# A nanobody against a Companilactobacillus DUF3642 domain

A phenylalanine on a strand was the landmark of this site on a DUF3642 domain-containing protein from Companilactobacillus. Several side chains of the starting nanobody gathered around its ring, while others reached nearby loops and a helix. Every structure and every effect on binding described here came from computation, not experiment.

Target: MKIAVQLDSDRNILFVNDTSEDGAKSQVKLFSDKGWTLVESDPAFSIDQKYLWTVRESDGKLVHIATNLTPDEESQKSNTELTNLVIDQETDIEQIKQSITELTNNQLKNNTSEISDKQEETK

Starting nanobody: QVQLQESGGGLVQPGGSLRLSCAASGSGYIIYQAGWYRQDPGKGRELVALINDRGITLYAGSVKGRFTISRDNAKNTVYLEMSSLKPEDTAVYYCNAHVSDPRGSSASFWGQGTQVTVSS

Predicted complex (target, then binder):
């Protein structure tokens, strides 16, 4: 649903018109020189927390000020970061397995050499 | 569950004054934005005035200088002081308020409307 918001010169949201989509469009048409713009509402947007939101200049979407992202975009970014972390852990685990194999082989090689040397001395 | 009740409308001669009130029922609500809209028959609701939680106001050009919006947070009431009334101000006036309760829910509500008629 489209709503209208009024931005001040620092791009803080001062007023919201969510009375209807037609009402929001009329608001922007009549008051566009007063900083009103039409935006698609976000399900997480609430007027009591409007100080956490702004309108992104690049595409006109409602976004959180702290991230310059919508909540959906924030979730997608977090999922990508978790995926990359899992891939890194799988790589680390494989390298640890390789190192354990090398340590085990070196211990077996050392133990075999010691047994052979002791048998030779005895003999 | 918030209800808005407008009052103060009526018949007045051109140049007269009226004071509209919009009282929100219930307790514990915070009004983050309130405003007055007006509507002629067969048309959409036109913005008249807005006030937000910081006391910043906005007026339609046709009423600026003649109308004053204000609020009394203790009474959960929003006022529209109308002066120098013109026949063009004849309309049903509606209060709209954005409120939040202490649990973090927020919603917008409309009143039932009050008729203002400016005629000799």

Numbering runs sequentially along each chain, not by an antibody scheme. The landmark was target F15, and the working design, meaning the best so far, was initially the starting nanobody.

## The F15 strand and its surroundings

The first mutant was Q33M+L50W+I56V+S100H. Binder Q33, L50 and I56 all touched target F15. Q33 also met V16 and I47 and hydrogen-bonded to the V16 backbone, L50 reached W36, and S100 lay against target D48. Predicted binding weakened relative to the working design. No reliable pose emerged, and although methionine could not have replaced glutamine's hydrogen bond, no single edit could be blamed.

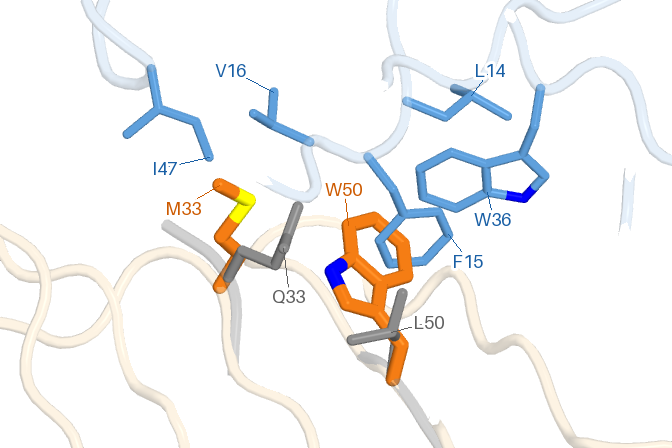
Q33M and L50W, overlaid on the earlier pose near target F15, V16 and W36, with old side chains gray, new ones orange and target residues blue. These views use one predicted model apiece and draw its polar contacts as dashes; the discussion ignores those that don't recur across predictions.

Q33N alone shortened the side chain that bonded to the target's V16 backbone. With this edit, modelled binding fell sharply, and the complex could not be placed with confidence. Since the amide was retained, the likely problem was reach.

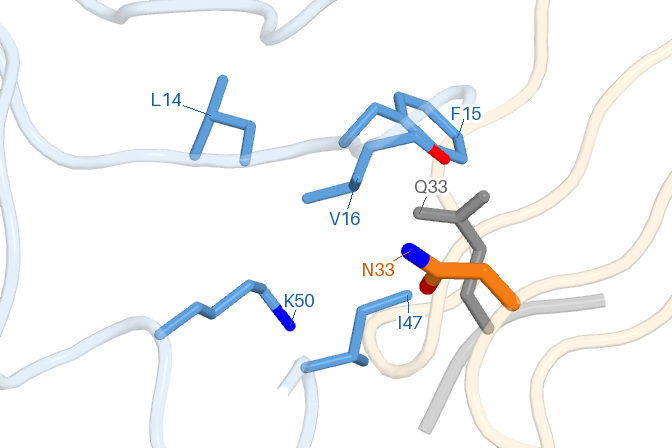
Q33N beside target F15, V16 and I47.

Y32A+D53N removed a binder ring lying against target I47 and D48 and neutralized the partner of target K50 in a salt bridge. This mutant underperformed the working design in the prediction. Its pose was uncertain, and either the missing ring or the missing charge could have been responsible.

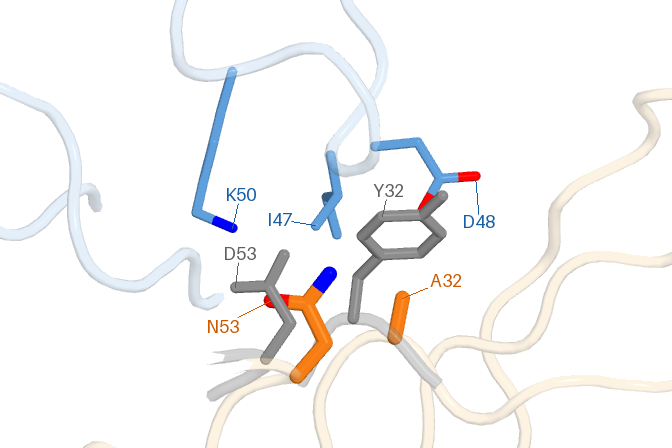
Y32A and D53N with target I47, D48 and K50.

N96G+S106F altered CDR3, where N96 grazed target T19 and S106 brushed S46, I47 and D48. The computed effect was strongly unfavorable, with no dependable pose. Such light contacts explained little, though glycine might have loosened the loop's base or phenylalanine crowded the target.

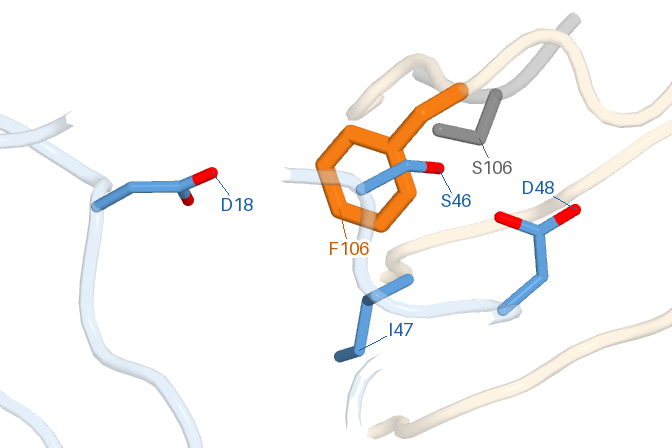
S106F overlaid on the earlier pose near target S46, I47 and D48.

Q33N+L58E+S100R+P102A combined the shorter amide with edits at L58, which touched target F15, S100, next to target D48, and P102, which had no steady partner. Binding was predicted to weaken, and the pose was unresolved. Q33N could have sufficed, so little was learned about the others.

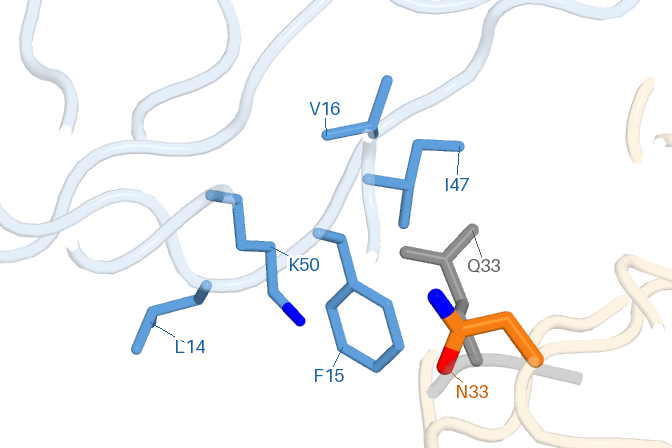
Q33N near target L14, F15 and V16.

## The D18 loop and the polar contacts

H98L+S100K replaced a histidine that hydrogen-bonded to target D18 and leaned on I47, along with the serine beside target D48. With this pair, computed binding declined and no trustworthy pose remained. A lysine might have been expected to suit D48, but leucine could not bond to D18, and the two effects were not separated.

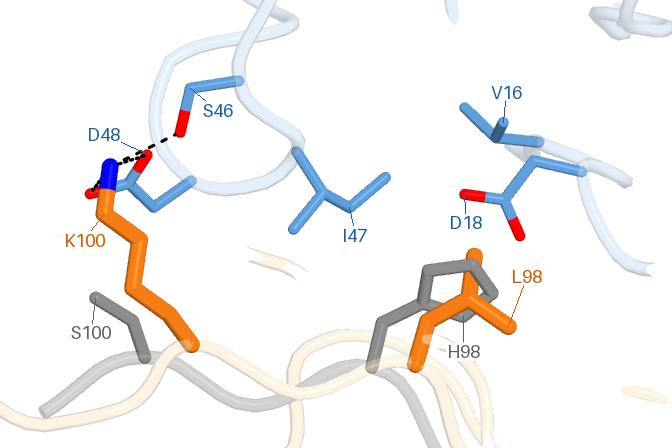
H98L and S100K with target D18, I47 and D48.

N52I changed a CDR2 residue that touched target F15 and hydrogen-bonded to the L14 backbone. The mutant scored far below the working design in predicted binding and had no settled pose. Isoleucine might seem a natural neighbor for an aromatic ring, but the backbone hydrogen bond probably mattered more than added hydrophobic surface.

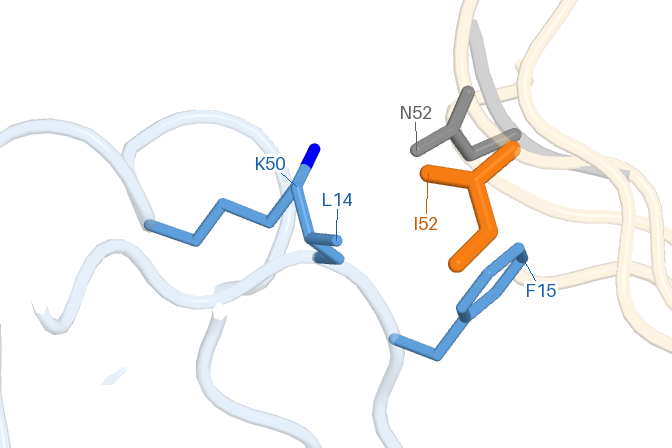
N52I overlaid on the earlier pose beside target L14 and F15.

D53L put a hydrocarbon in place of the carboxylate paired with target K50. The modelled effect was heavily unfavorable. Although the pose was unclear, this single edit suggested that K50 needed an acidic partner.

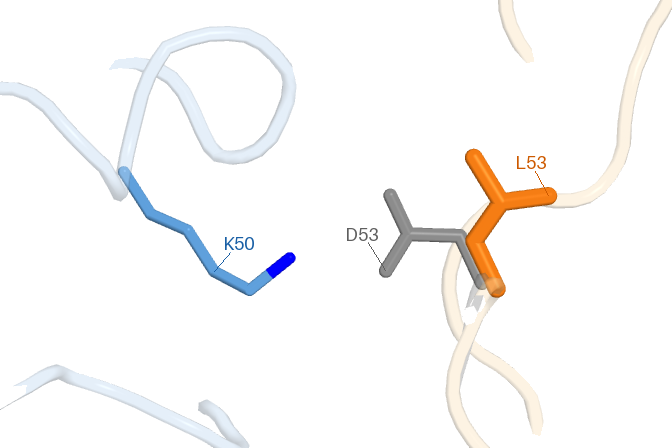
D53L overlaid on the earlier pose opposite target K50.

N96Y enlarged the residue that had only skimmed target T19. Predicted binding improved greatly, and this mutant became the working design. The tyrosine lay against target D18 and T19 and hydrogen-bonded to both the side chain and backbone of D18, apparently filling space that asparagine had left empty. Binder S108 gained a bond to D18 as H98 lost its own, S106 bonded to target D48, and L58 reached target F31. Binder Q33 lost some packing but kept its backbone bond.

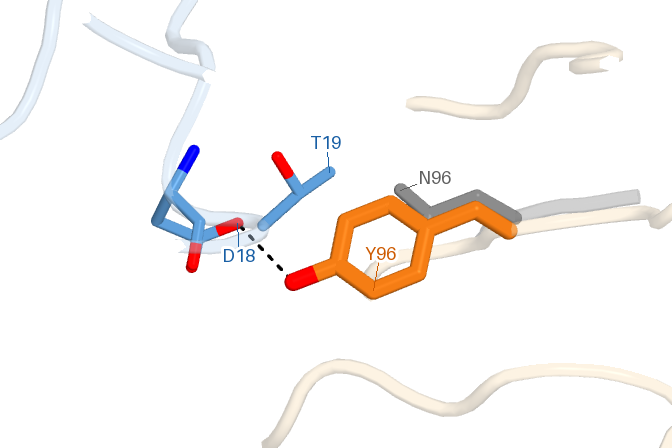
N96Y with target D18 and T19.

## The aromatic patch and K50

L50I rearranged the branching of a binder residue touching target F15 and W36. With it, computed binding held about steady, and the edit was not kept. Isoleucine retained F15 but lost W36. Small gains elsewhere, including binder E46 against target L30, may have compensated.

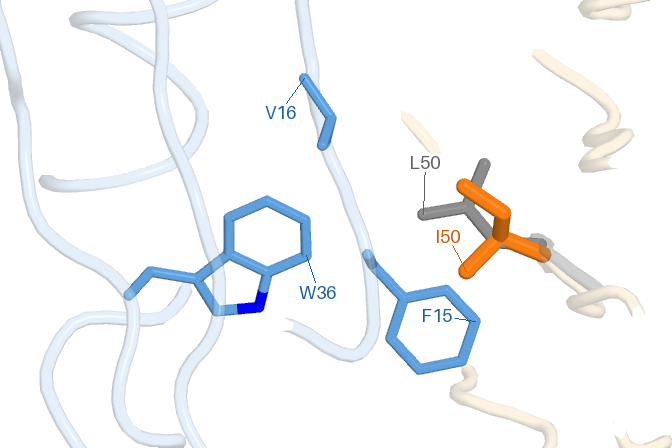
L50I with target F15, V16 and W36.

D53E+S106G lengthened the acid paired with target K50 and removed a serine that now hydrogen-bonded to target S46 and D48. This mutant outperformed the working design in the prediction, and both edits were carried forward. E53 kept the salt bridge, G106 scarcely met D48, and binder H98 took up a hydrogen bond to D48. Binder Y32 regained target I47, while L58 slipped off F15. Extra reach or a more flexible loop could have helped, but neither edit was tested alone.

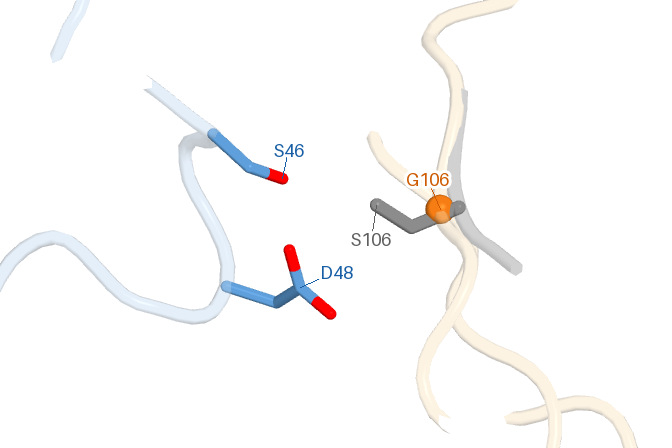
S106G near target S46 and D48.

L58M changed a leucine by then resting on target F31 and W36. The computed effect was roughly neutral, so leucine stayed. Methionine kept both contacts and added F15, suggesting that either hydrophobic side chain suited the patch and that wider contact was not in itself a gain.

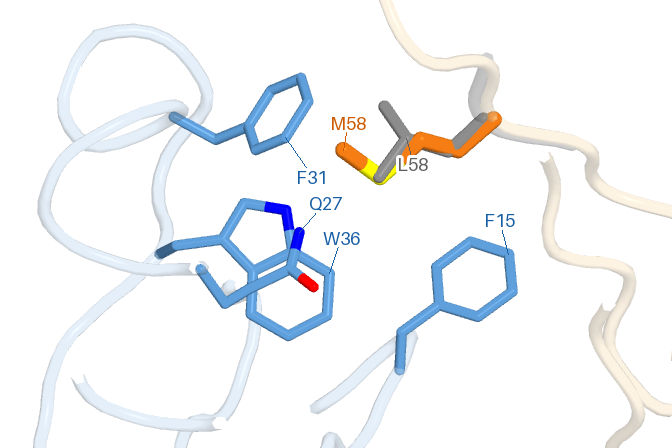
L58M among target F15, F31 and W36.

Q33R put a long cation where glutamine touched target F15 and bonded to the V16 backbone. Predicted binding dropped steeply, leaving no credible pose. With both asparagine and arginine faring badly, the position seemed to need a neutral polar group at glutamine's particular length.

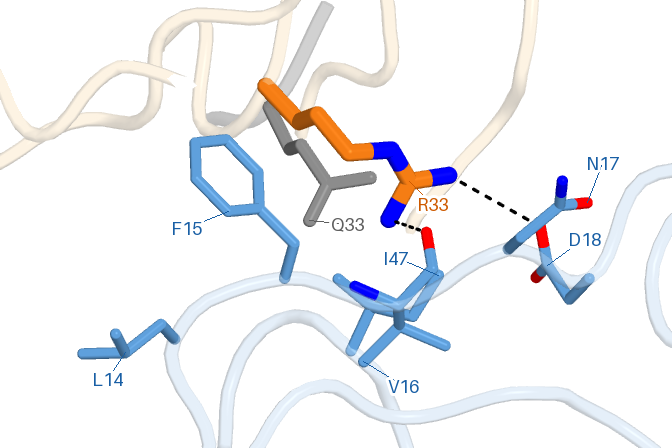
Q33R near target F15, V16 and D18.

## CDR2 and the CDR3 loop

L50I+D101N paired the isomer swap beside target F15 and W36 with neutralization of a binder aspartate that had no stable contact. With these edits, modelled binding was essentially unchanged, and neither was adopted. I50 again held F15 without W36, and N101 only grazed target D48. Removing an acid near that acidic residue brought no evident benefit.

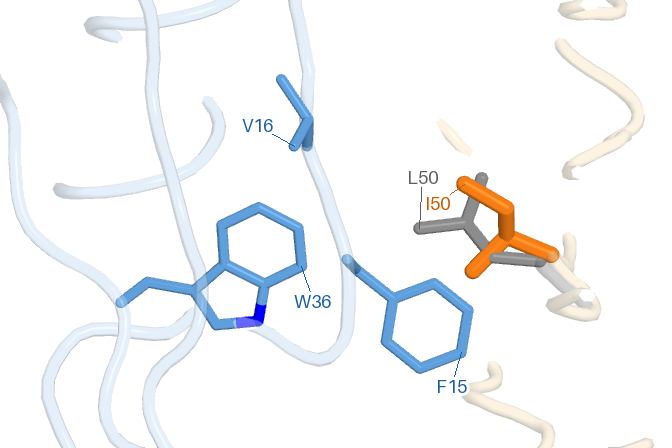
L50I beside target F15 and W36.

I56R+Y59R replaced binder residues that lay against target F15 and brushed F31, respectively. The mutant fell far short of the working design in predicted binding and could not be positioned reliably. Charges probably suited this hydrophobic surface poorly, though the two edits were not tested apart.

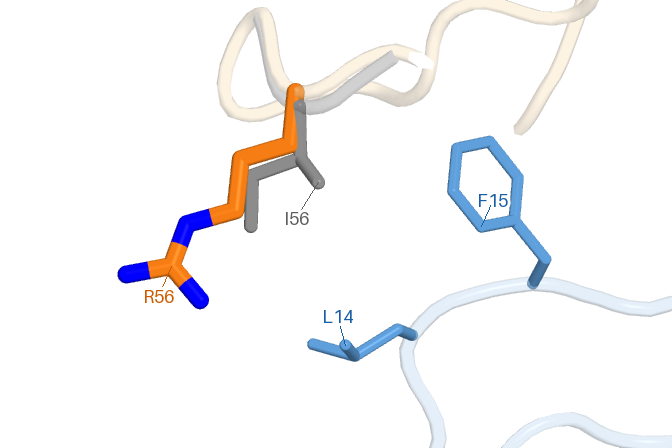
I56R overlaid on the earlier pose near target L14 and F15.

L50I+N52W+E53D+L58K spanned CDR2, where L50 touched target F15 and W36, N52 bonded to the L14 backbone, E53 paired with K50, and L58 covered F31 and W36. The computed effect was severely unfavorable and the pose indeterminate. Because isoleucine and aspartate had been tolerated before, suspicion fell on tryptophan displacing the backbone bond and lysine entering the aromatic patch.

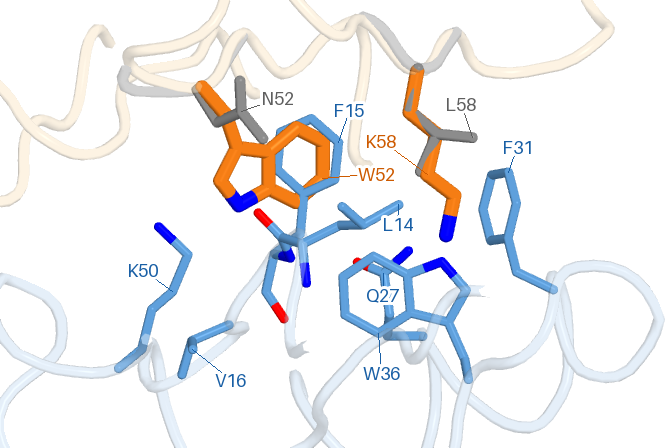
N52W and L58K overlaid on the earlier pose near target L14, F15, F31 and W36.

L50I+L58M+V99L+A107P changed the leucines on the target's F15, F31 and W36 patch, plus two CDR3 residues without steady partners. Predicted binding improved, and the mutant became the working design. I50 held F15, while M58 spread across target Q6, F15, K34 and W36. Binder E46 and L47 reached target L30 and Q27, although Y96 lost part of its hold on D18. L99 and P107 still made no lasting contact. Since L50I and L58M had each been neutral, their combination or a change in CDR3 shape may have helped, but the contacts did not settle which.

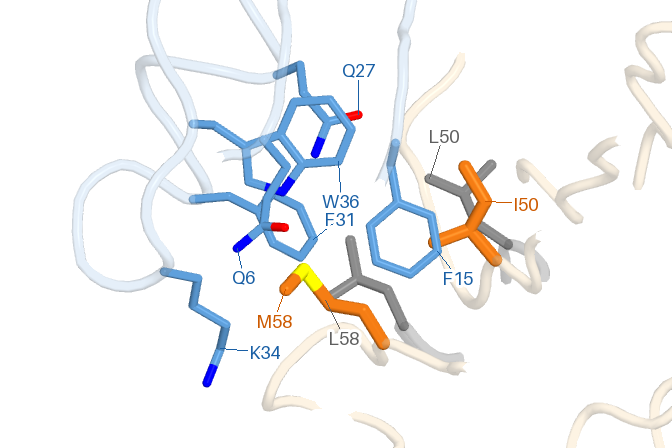
L58M and L50I among target Q6, F15, K34 and W36.

## What the target wants

That last mutant was the best overall, with a confidently modelled interface and far better predicted binding than the start. It carried L50I+D53E+L58M+N96Y+V99L+S106G+A107P.

Final nanobody: QVQLQESGGGLVQPGGSLRLSCAASGSGYIIYQAGWYRQDPGKGRELVAIINERGITMYAGSVKGRFTISRDNAKNTVYLEMSSLKPEDTAVYYCYAHLSDPRGSGPSFWGQGTQVTVSS

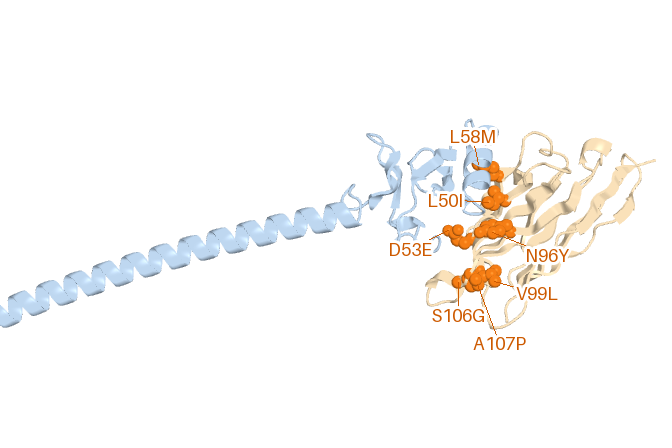
The whole final complex, with the target pale blue, the binder pale orange and side chains that differ from the start as orange spheres.

The predictions favored a hydrophobic cover for target F15 and its neighbors, with leucine or isoleucine at binder position 50, isoleucine at 56, and leucine or methionine at 58. Beside that cover, they favored precisely sized amides, Q33 and N52, bonding to the target backbone at V16 and L14. Binder position 53 wanted an acid for target K50, and tyrosine at 96, against target D18 and T19, gave the clearest single gain. Binder Y32 and H98 lined target I47 and its polar surroundings, though neither was edited alone.

The predictions argued against resizing Q33, losing the amide at 52 or removing the charge at 53. On evidence from combined edits only, they also disfavored charged residues on the aromatic patch.